# Substitutions in a minibinder against Tudor domain-containing protein 7

Target, Tudor domain-containing protein 7: ENLYFQGMLEGDLVSKMLRAVLQSHKNGVALPRLQGEYRSLTGDWIPFKQLGFPTLEAYLRSVPAVVRIETSRSGEITCYAMACTETAR

Starting binder: SISEEMQRKIEEVQEILSEPDVDEEKFRRVEELLRELLNMLREIPEDREGLYFLRMLWRLYKEYVEVAARQ

Structure prediction before any mutation:
């Protein structure tokens, strides 16, 4: 009954936590490692199915303001913070 | 300060959600508080304090969803 509120709040919180994970990894996070890093920060997995996406990659591509995805020549996917304000060393 | 105001709102949400029976008015209050907390988080620097509030808000949201599902 509160699906609009829950969906809006959940999506915003997840994207903010995703941004925090990526900002702490200036050299990027490989896609296979992203859920582990996210869980380490938040205690939970990225709930991409609950957010309406069939795969983690689909969710990540839906939030380009938060994450930039790069694919290597061998098909490996790496995720970067789109606007990292926490500085490099 | 904004951090003190955020902590006070967090405590109010925790108190409401700890009640054995949360009526519709109290659910609306929790939703209002969560919305306000999210907006206030924008004014907190992205540092240890900001991360603390972000993680706390996520935990409150999950608790809210669990309690709402019982209704």
């Amino acid at each position: 009954e509160n699906l609009y509120f829950q969906g809006m709040l959940e999506g915003d919180l997840v994207s903010k936590m995703l941004r925090a994970v990526l900002q702490s990894h200036k050299n990027g996070v490989a896609l296979p490692r992203l859920q582990g890093e996210y869980r380490s920060l938040t205690g939970d997995w990225i709930p991409f199915k609950q957010l309406g996406f069939p795969t983690l990659e689909a969710y990540l591509r839906s939030v380009p303001a938060v994450v930039r995805i790069e694919t290597s020549r061998s098909g490996e996917i790496t995720c970067y913070a789109m606007a990292c304000t926490e500085t490099a060393r | 300060s904004i951090s003190e105001e955020m902590q006070r709102k967090i405590e109010e949400v925790q108190e409401i959600l700890s009640e054995p029976d949360v009526d519709e008015e109290k659910f609306r209050r929790v939703e209002e508080l969560l919305r306000e907390l999210l907006n206030m988080l924008r004014e907190i620097p992205e540092d240890r304090e900001g991360l603390y509030f972000l993680r706390m808000l996520w935990r409150l949201y999950k608790e809210y969803v669990e309690v709402a599902a019982r209704q």

Every structure and every effect on binding described here is a computational prediction, not a measurement.

Round 1. We change the binder's lysine 62, a helix 3 residue salt-bridged to the target's Asp44, to glutamate. As far as predicted binding goes, the substitution is detrimental. Glu62 sets one carboxylate beside another, probably turning attraction into repulsion. The starting design remains the reference, the best so far.

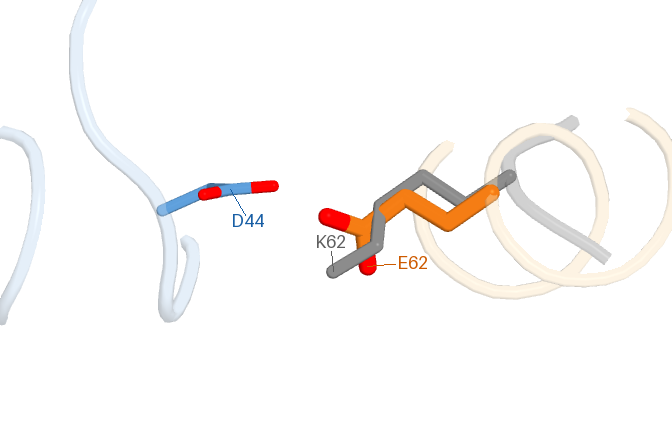
Lysine 62 to glutamate beside the target's Asp44, with the old side chain gray, the new one orange and the target blue. In every panel, a dashed line is a polar contact in that particular model; a bond that most other predictions lack is treated as absent in the text.

Round 2. In helix 3, leucine 57 goes to aspartate and tyrosine 61 to histidine. Both lie against the target's Leu13, and Tyr61 also covers its Gln6, Leu9 and Glu10. If these substitutions are made, the binder is expected to bind far worse. His61 keeps the same neighbors, but Asp57 hardly reaches Leu13. A charge beside that leucine may be costly, as may the smaller ring, and we keep neither.

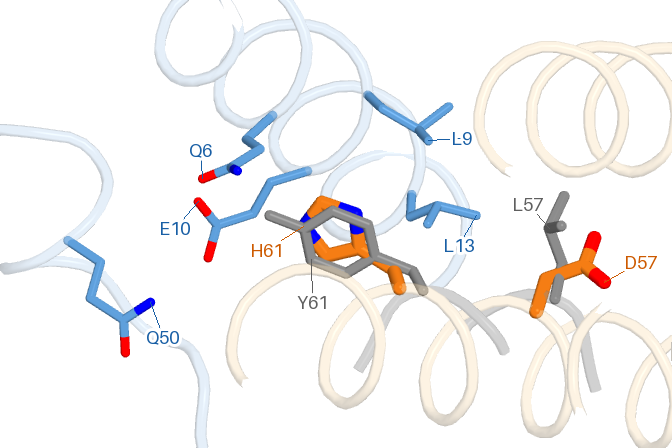
Leucine 57 to aspartate and tyrosine 61 to histidine, with the target's Gln6, Leu9, Glu10, Leu13 and Gln50.

Round 3. Arginine 42, in helix 2 near the target's like-charged Lys16, goes to aspartate, and leucine 57, on the target's Leu13, to threonine. Carrying both, the binder is predicted to bind better than the reference. Asp42 forms a salt bridge with Lys16, and Thr57 still contacts Leu13. The binder's Leu41 also settles against Lys16, while its Leu34 leaves the target's Phe5. Relieving the repulsion is a plausible cause, though neither substitution is tested alone. This becomes the reference.

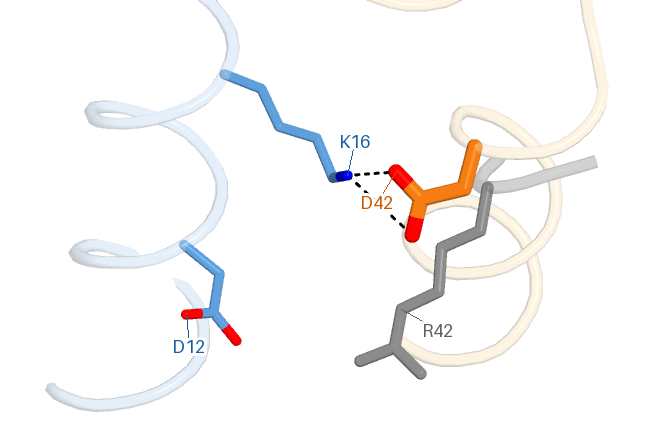
Arginine 42 to aspartate, with the target's Asp12 and Lys16.

Round 4. Arginine 35, in helix 2 against the target's Phe5, goes to phenylalanine. With this substitution, the modelled binder may well bind much as before. The ring rests on the target's Met8 instead, apparently trading one contact for an equivalent one. We keep Arg35.

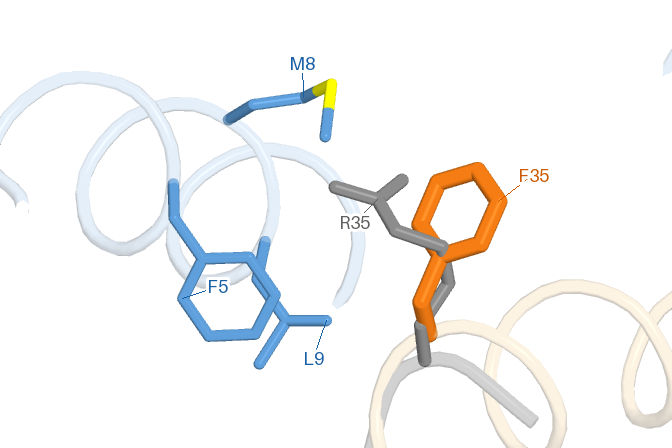
Arginine 35 to phenylalanine, with the target's Phe5, Met8 and Leu9.

Round 5. Leucine 38 goes to phenylalanine and glutamate 46 to methionine. Leu38, in helix 2, sits among the target's Leu9, Asp12, Leu13 and Lys16; Glu46, in a loop, grazes its Arg19 and Gln23. For predicted binding, the pair is neutral. Phe38 meets the same four residues and Met46 only brushes the target's Ala20, so the extra hydrophobic surface seems to find little use. The reference stands.

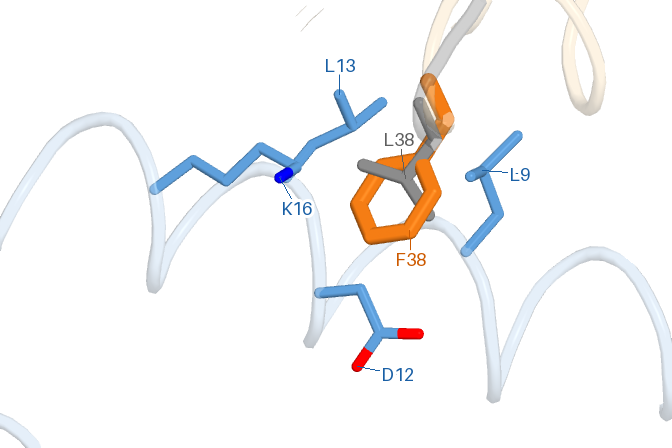
Leucine 38 to phenylalanine, with the target's Leu9, Asp12, Leu13 and Lys16.

Round 6. Glutamate 46, at the fringe of the target's Arg19 and Gln23, goes to asparagine, and arginine 55, in helix 3 skimming the target's Leu41 and Thr42, to tryptophan. If both are made, the binder should bind far worse, by the computation. Asn46 just reaches the target's Ala20. Trp55 lies against the target's Leu13, Val14, Met17, Tyr38 and Thr42 and hydrogen-bonds to its Asp44. However, the binder's Thr57 loses Leu13, Trp58 its hydrogen bond to Asp44, and Lys62 its packing there, though it gains a salt bridge to the target's Glu10. The indole may be crowding out its neighbors, but Asn46 could contribute. Both are dropped.

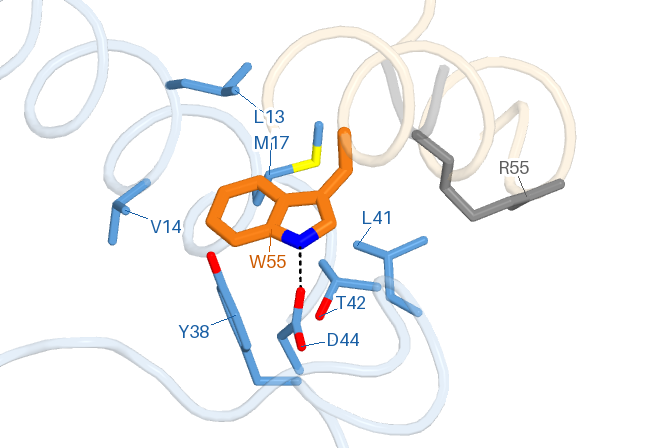
Arginine 55 to tryptophan, with the target's Leu13, Val14, Met17, Tyr38, Leu41, Thr42 and Asp44.

Round 7. Tyrosine 64, in helix 3 against the target's Phe5 and Gln6, goes to asparagine. Carrying this, the binder is predicted to bind far worse than the reference. No reliable placement emerges, so we cannot read new contacts; presumably a small amide cannot replace the ring on Phe5. Tyr64 stays.

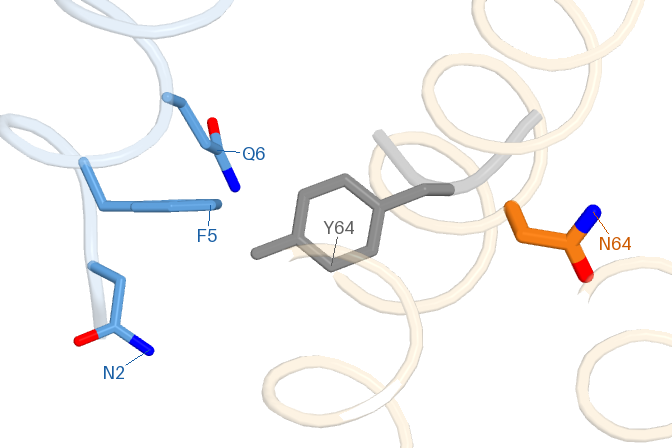
Tyrosine 64 to asparagine, laid onto the earlier design's pose, with the target's Asn2, Phe5 and Gln6.

Round 8. Leucine 38, contacting the target's Leu9, Asp12, Leu13 and Lys16, goes to asparagine. With this substitution, the modelled binder may well bind more avidly. Asn38 still touches both leucines and adds hydrogen bonds to Asp12 and Lys16, including a backbone hydrogen bond with the latter. The site is half polar, and an amide probably satisfies groups that leucine or phenylalanine can only cover. This is the new reference.

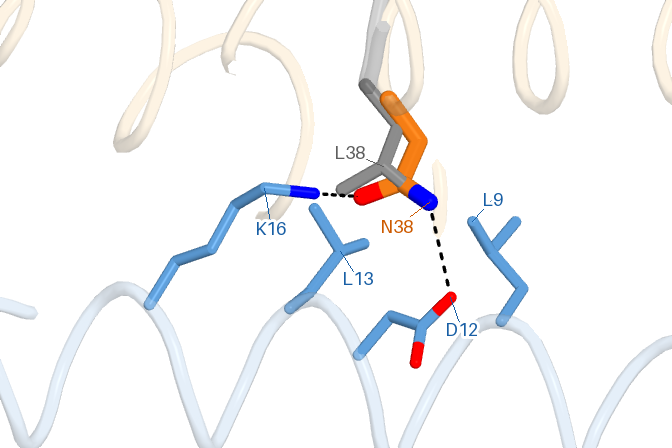
Leucine 38 to asparagine, with the target's Leu9, Asp12, Leu13 and Lys16.

Round 9. Glutamate 15, in helix 1 with no lasting target contact, goes to alanine, and tyrosine 61 to phenylalanine. Tyr61 now hydrogen-bonds to the backbone of the target's Gln6, besides covering Gln6, Leu9, Glu10 and Leu13. For predicted binding, the pair is strongly detrimental. The binder shifts, Phe61 retains only Gln6, and the binder's Leu54 slides from the target's Lys16 and Met17 onto Leu13. Ala15 makes no steady contact either, so suspicion falls on the missing hydroxyl. Neither is kept.

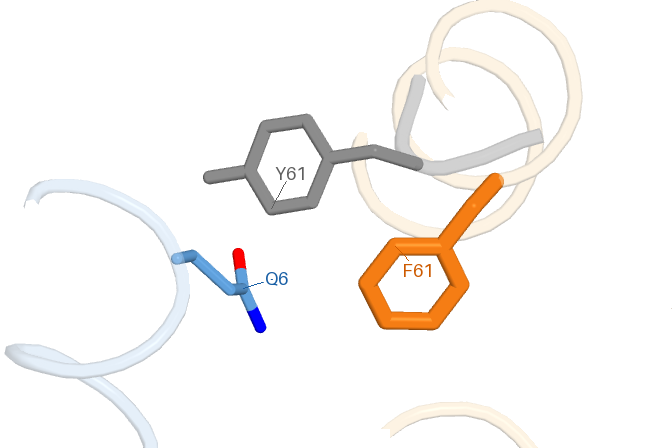
Tyrosine 61 to phenylalanine beside the target's Gln6, with the old binder laid onto the new pose.

Round 10. In helix 3, glycine 50, without a steady target contact, goes to tyrosine, and valine 65, on the target's Gln6, to lysine. If both are made, the binder is expected to bind about equally well. Tyr50 grazes the target's Lys16 and Arg19, Lys65 forms a salt bridge with its Glu10, and the binder's Tyr61 gains a hydrogen bond to Glu10. These polar contacts may only repay the cost of displacing water. The reference is unchanged.

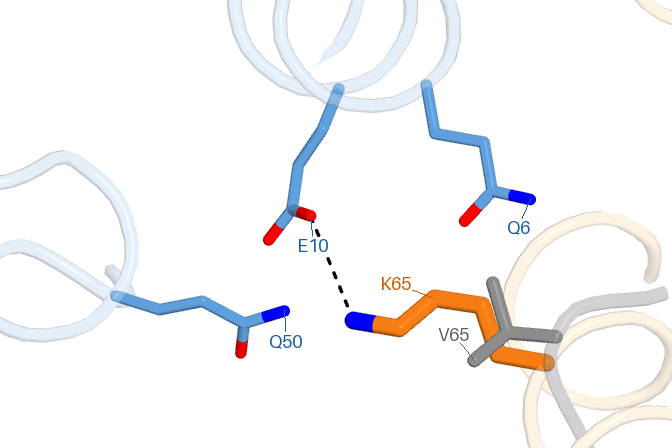
Valine 65 to lysine, with the target's Gln6, Glu10 and Gln50.

Round 11. Tyrosine 61, spanning the target's Gln6, Leu9, Glu10 and Leu13, goes to asparagine, and lysine 62, paired with the target's Asp44, to histidine. Carrying these, the binder is predicted to bind worse than the reference. Asn61 reaches only Leu9, and His62 scarcely meets Asp44. Lost packing, the lost backbone hydrogen bond and the lost salt bridge could each matter, although the contacts do not explain why the penalty is milder than in round 9. Both are discarded.

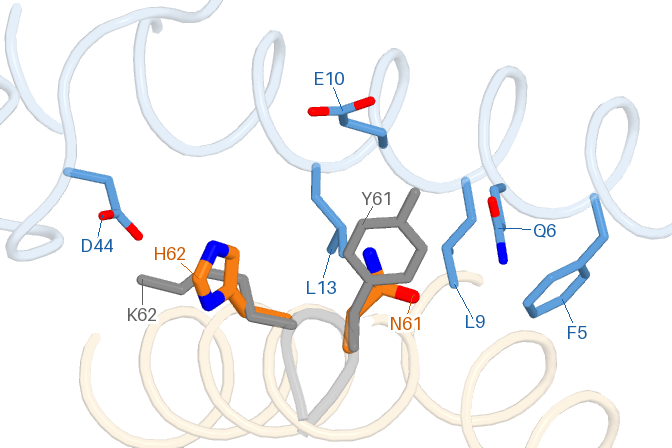
Tyrosine 61 to asparagine and lysine 62 to histidine, with the target's Phe5, Gln6, Leu9, Glu10, Leu13 and Asp44.

Round 12. Tyrosine 61, with its hydrogen bond to the target's Gln6 backbone and its broad packing, goes to phenylalanine alone. With this, the modelled binder may well bind far less avidly. Again the binder shifts, Phe61 holds only Gln6, and the binder's Asn38 loses the target's Leu13. This substitution therefore suffices to explain round 9, and the hydroxyl probably helps hold the ring in register. Tyr61 stays.

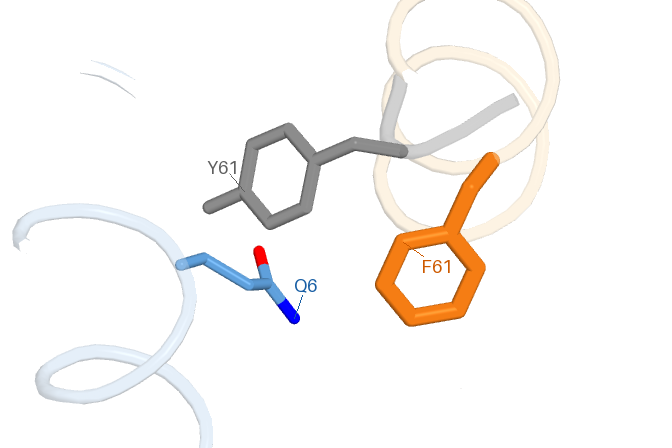
Tyrosine 61 to phenylalanine beside the target's Gln6, with the old binder laid onto the new pose.

Round 13. Glycine 50, which has no regular partner on the target, goes to tyrosine alone. As far as predicted binding goes, this is neutral. The ring only skims the target's Lys16 and Arg19, likely too peripheral to matter, which suggests that Lys65 was also roughly neutral in round 10. We keep Gly50.

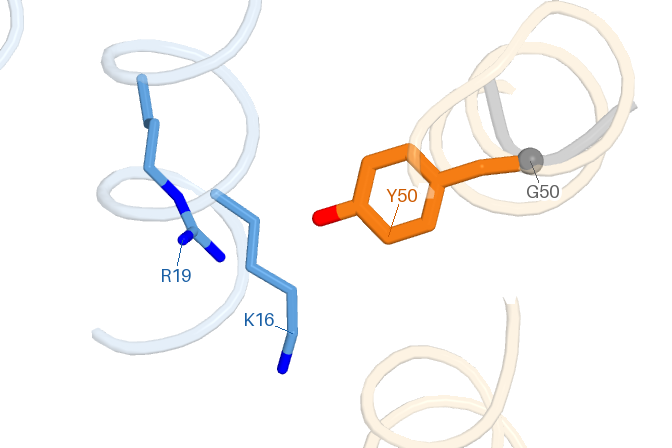
Glycine 50 to tyrosine, with the target's Lys16 and Arg19.

Round 14. Tyrosine 64, resting on the target's Phe5 and Gln6, goes to arginine. If this is made, the binder is expected to bind far worse. Arg64 finds no stable contact, and the binder slips much as in round 9. Since both a short and a long polar side chain fare badly, the aromatic face is probably what counts. The reference stands.

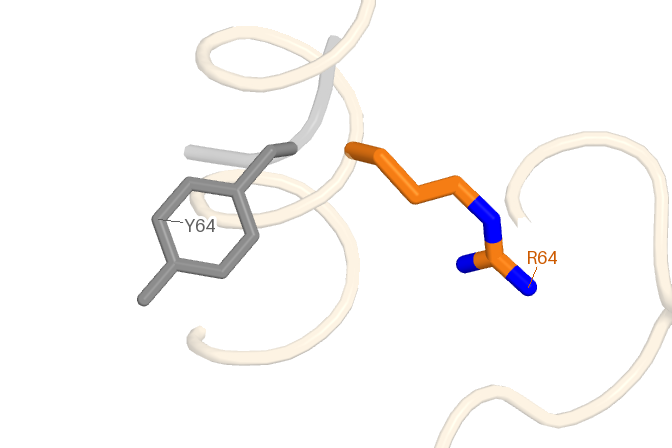
Tyrosine 64 to arginine, with the old binder laid onto the new pose and no target residue near enough to draw.

Round 15. Arginine 35, now only brushing the target's Phe5, goes to glutamate. Carrying this, the binder is predicted to bind like the reference. Glu35 makes the same glancing contact. With either charge or a ring tolerated, the position seems to contribute little, and Arg35 remains.

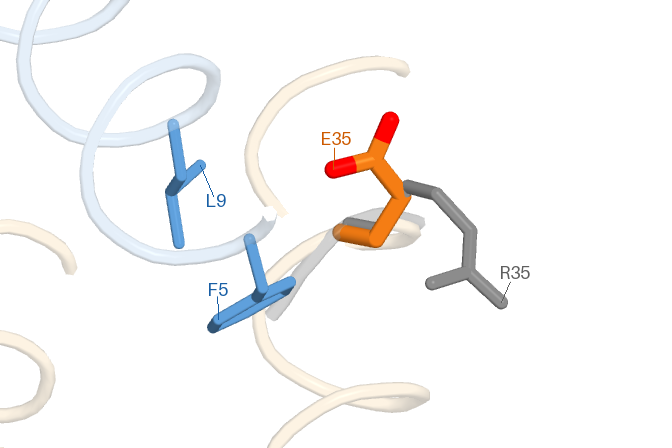
Arginine 35 to glutamate, with the target's Phe5 and Leu9.

Round 16. The binder's leucine 41, in helix 2 against the target's Lys16, goes to glutamine. With this, the modelled binder may well bind just as before. Gln41 hardly touches Lys16, and the binder's Val65 leaves the target's Gln6, so both contacts appear dispensable. We keep the leucine.

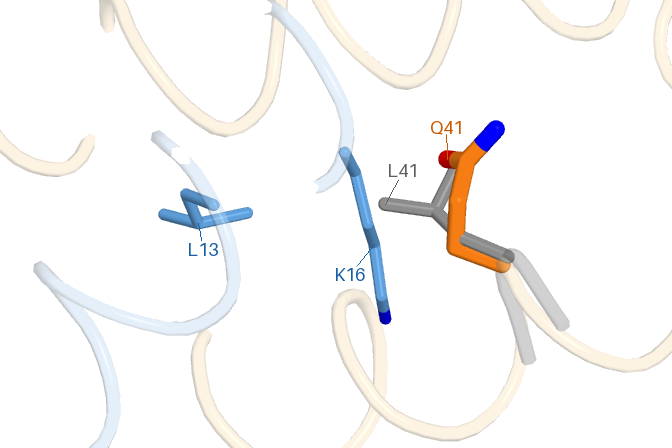
The binder's leucine 41 to glutamine, with the target's Leu13 and Lys16.

Round 17. Glutamate 46, salt-bridged to the target's Arg19 in this reference, goes to aspartate, and valine 65, on the target's Gln6, to isoleucine. For predicted binding, the pair is neutral. Ile65 keeps its contact, while the shorter Asp46 has no steady partner, suggesting that this loop salt bridge is worth little. Neither is adopted.

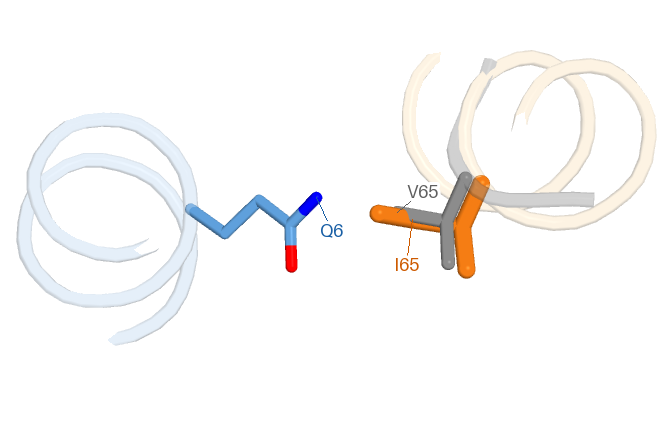
Valine 65 to isoleucine, with the target's Gln6.

Round 18. Leucine 34, in helix 2 on the target's Leu9, goes to tryptophan, and leucine 51, in helix 3 on the target's Leu41, to phenylalanine. If both are made, the binder is expected to bind far worse. Both keep their partners and Trp34 adds the target's Phe5, but the binder's Asn38 loses the target's Leu13. Either ring might be too bulky; the contacts do not fully explain so large a drop. Both are rejected.

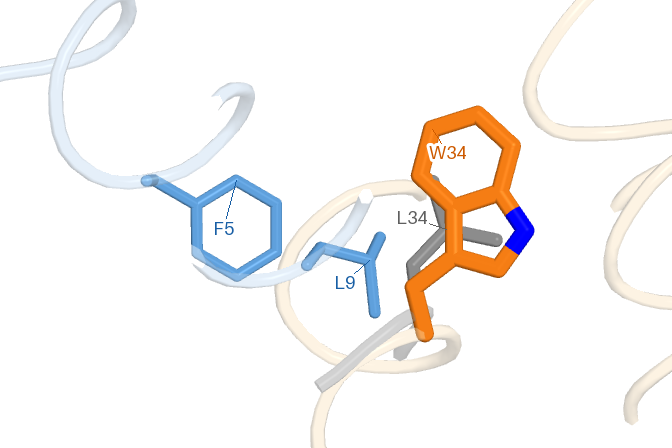
Leucine 34 to tryptophan, with the target's Phe5 and Leu9.

The best design is that of round 8, carrying arginine 42 to aspartate, leucine 57 to threonine and leucine 38 to asparagine. Its interface is confidently modelled, and it is predicted to bind better than the start.

Final binder: SISEEMQRKIEEVQEILSEPDVDEEKFRRVEELLRELNNMLDEIPEDREGLYFLRMTWRLYKEYVEVAARQ

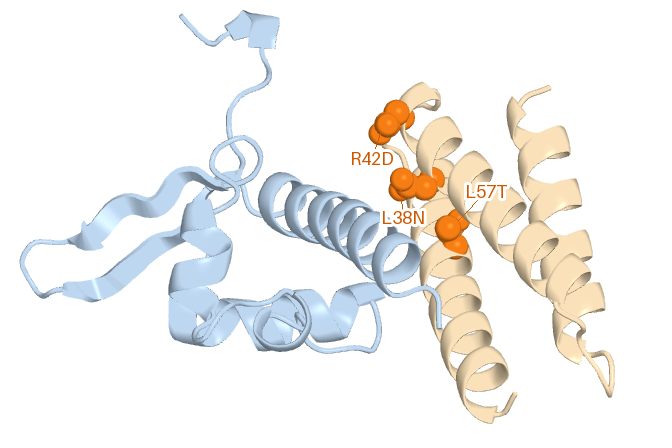
The final complex, with the target pale blue, the binder pale orange and the side chains changed from the start as orange spheres.

The predictions favor a binder that covers the target's helical surface from Phe5 to Met17 with aromatic side chains from helix 3: tyrosine at 64 on Phe5 and Gln6, and tyrosine at 61, hydroxyl included, across Gln6 to Leu13. The binder's Trp58 and Leu54, never varied, extend that cover to Met17. Around this core the models prefer polar partners: asparagine at 38 for the target's Asp12 and Lys16, lysine at 62 for its Asp44, and probably aspartate at 42 for its Lys16, with an uncharged residue at 57 against its Leu13.

Binder positions 35, 41, 50 and 65 look tolerant, and 46 may be too. The predictions argue against facing like charges and against replacing either tyrosine. Less certainly, since these were tested only in pairs, they disfavor aspartate at 57 and large rings at 34, 51 or 55.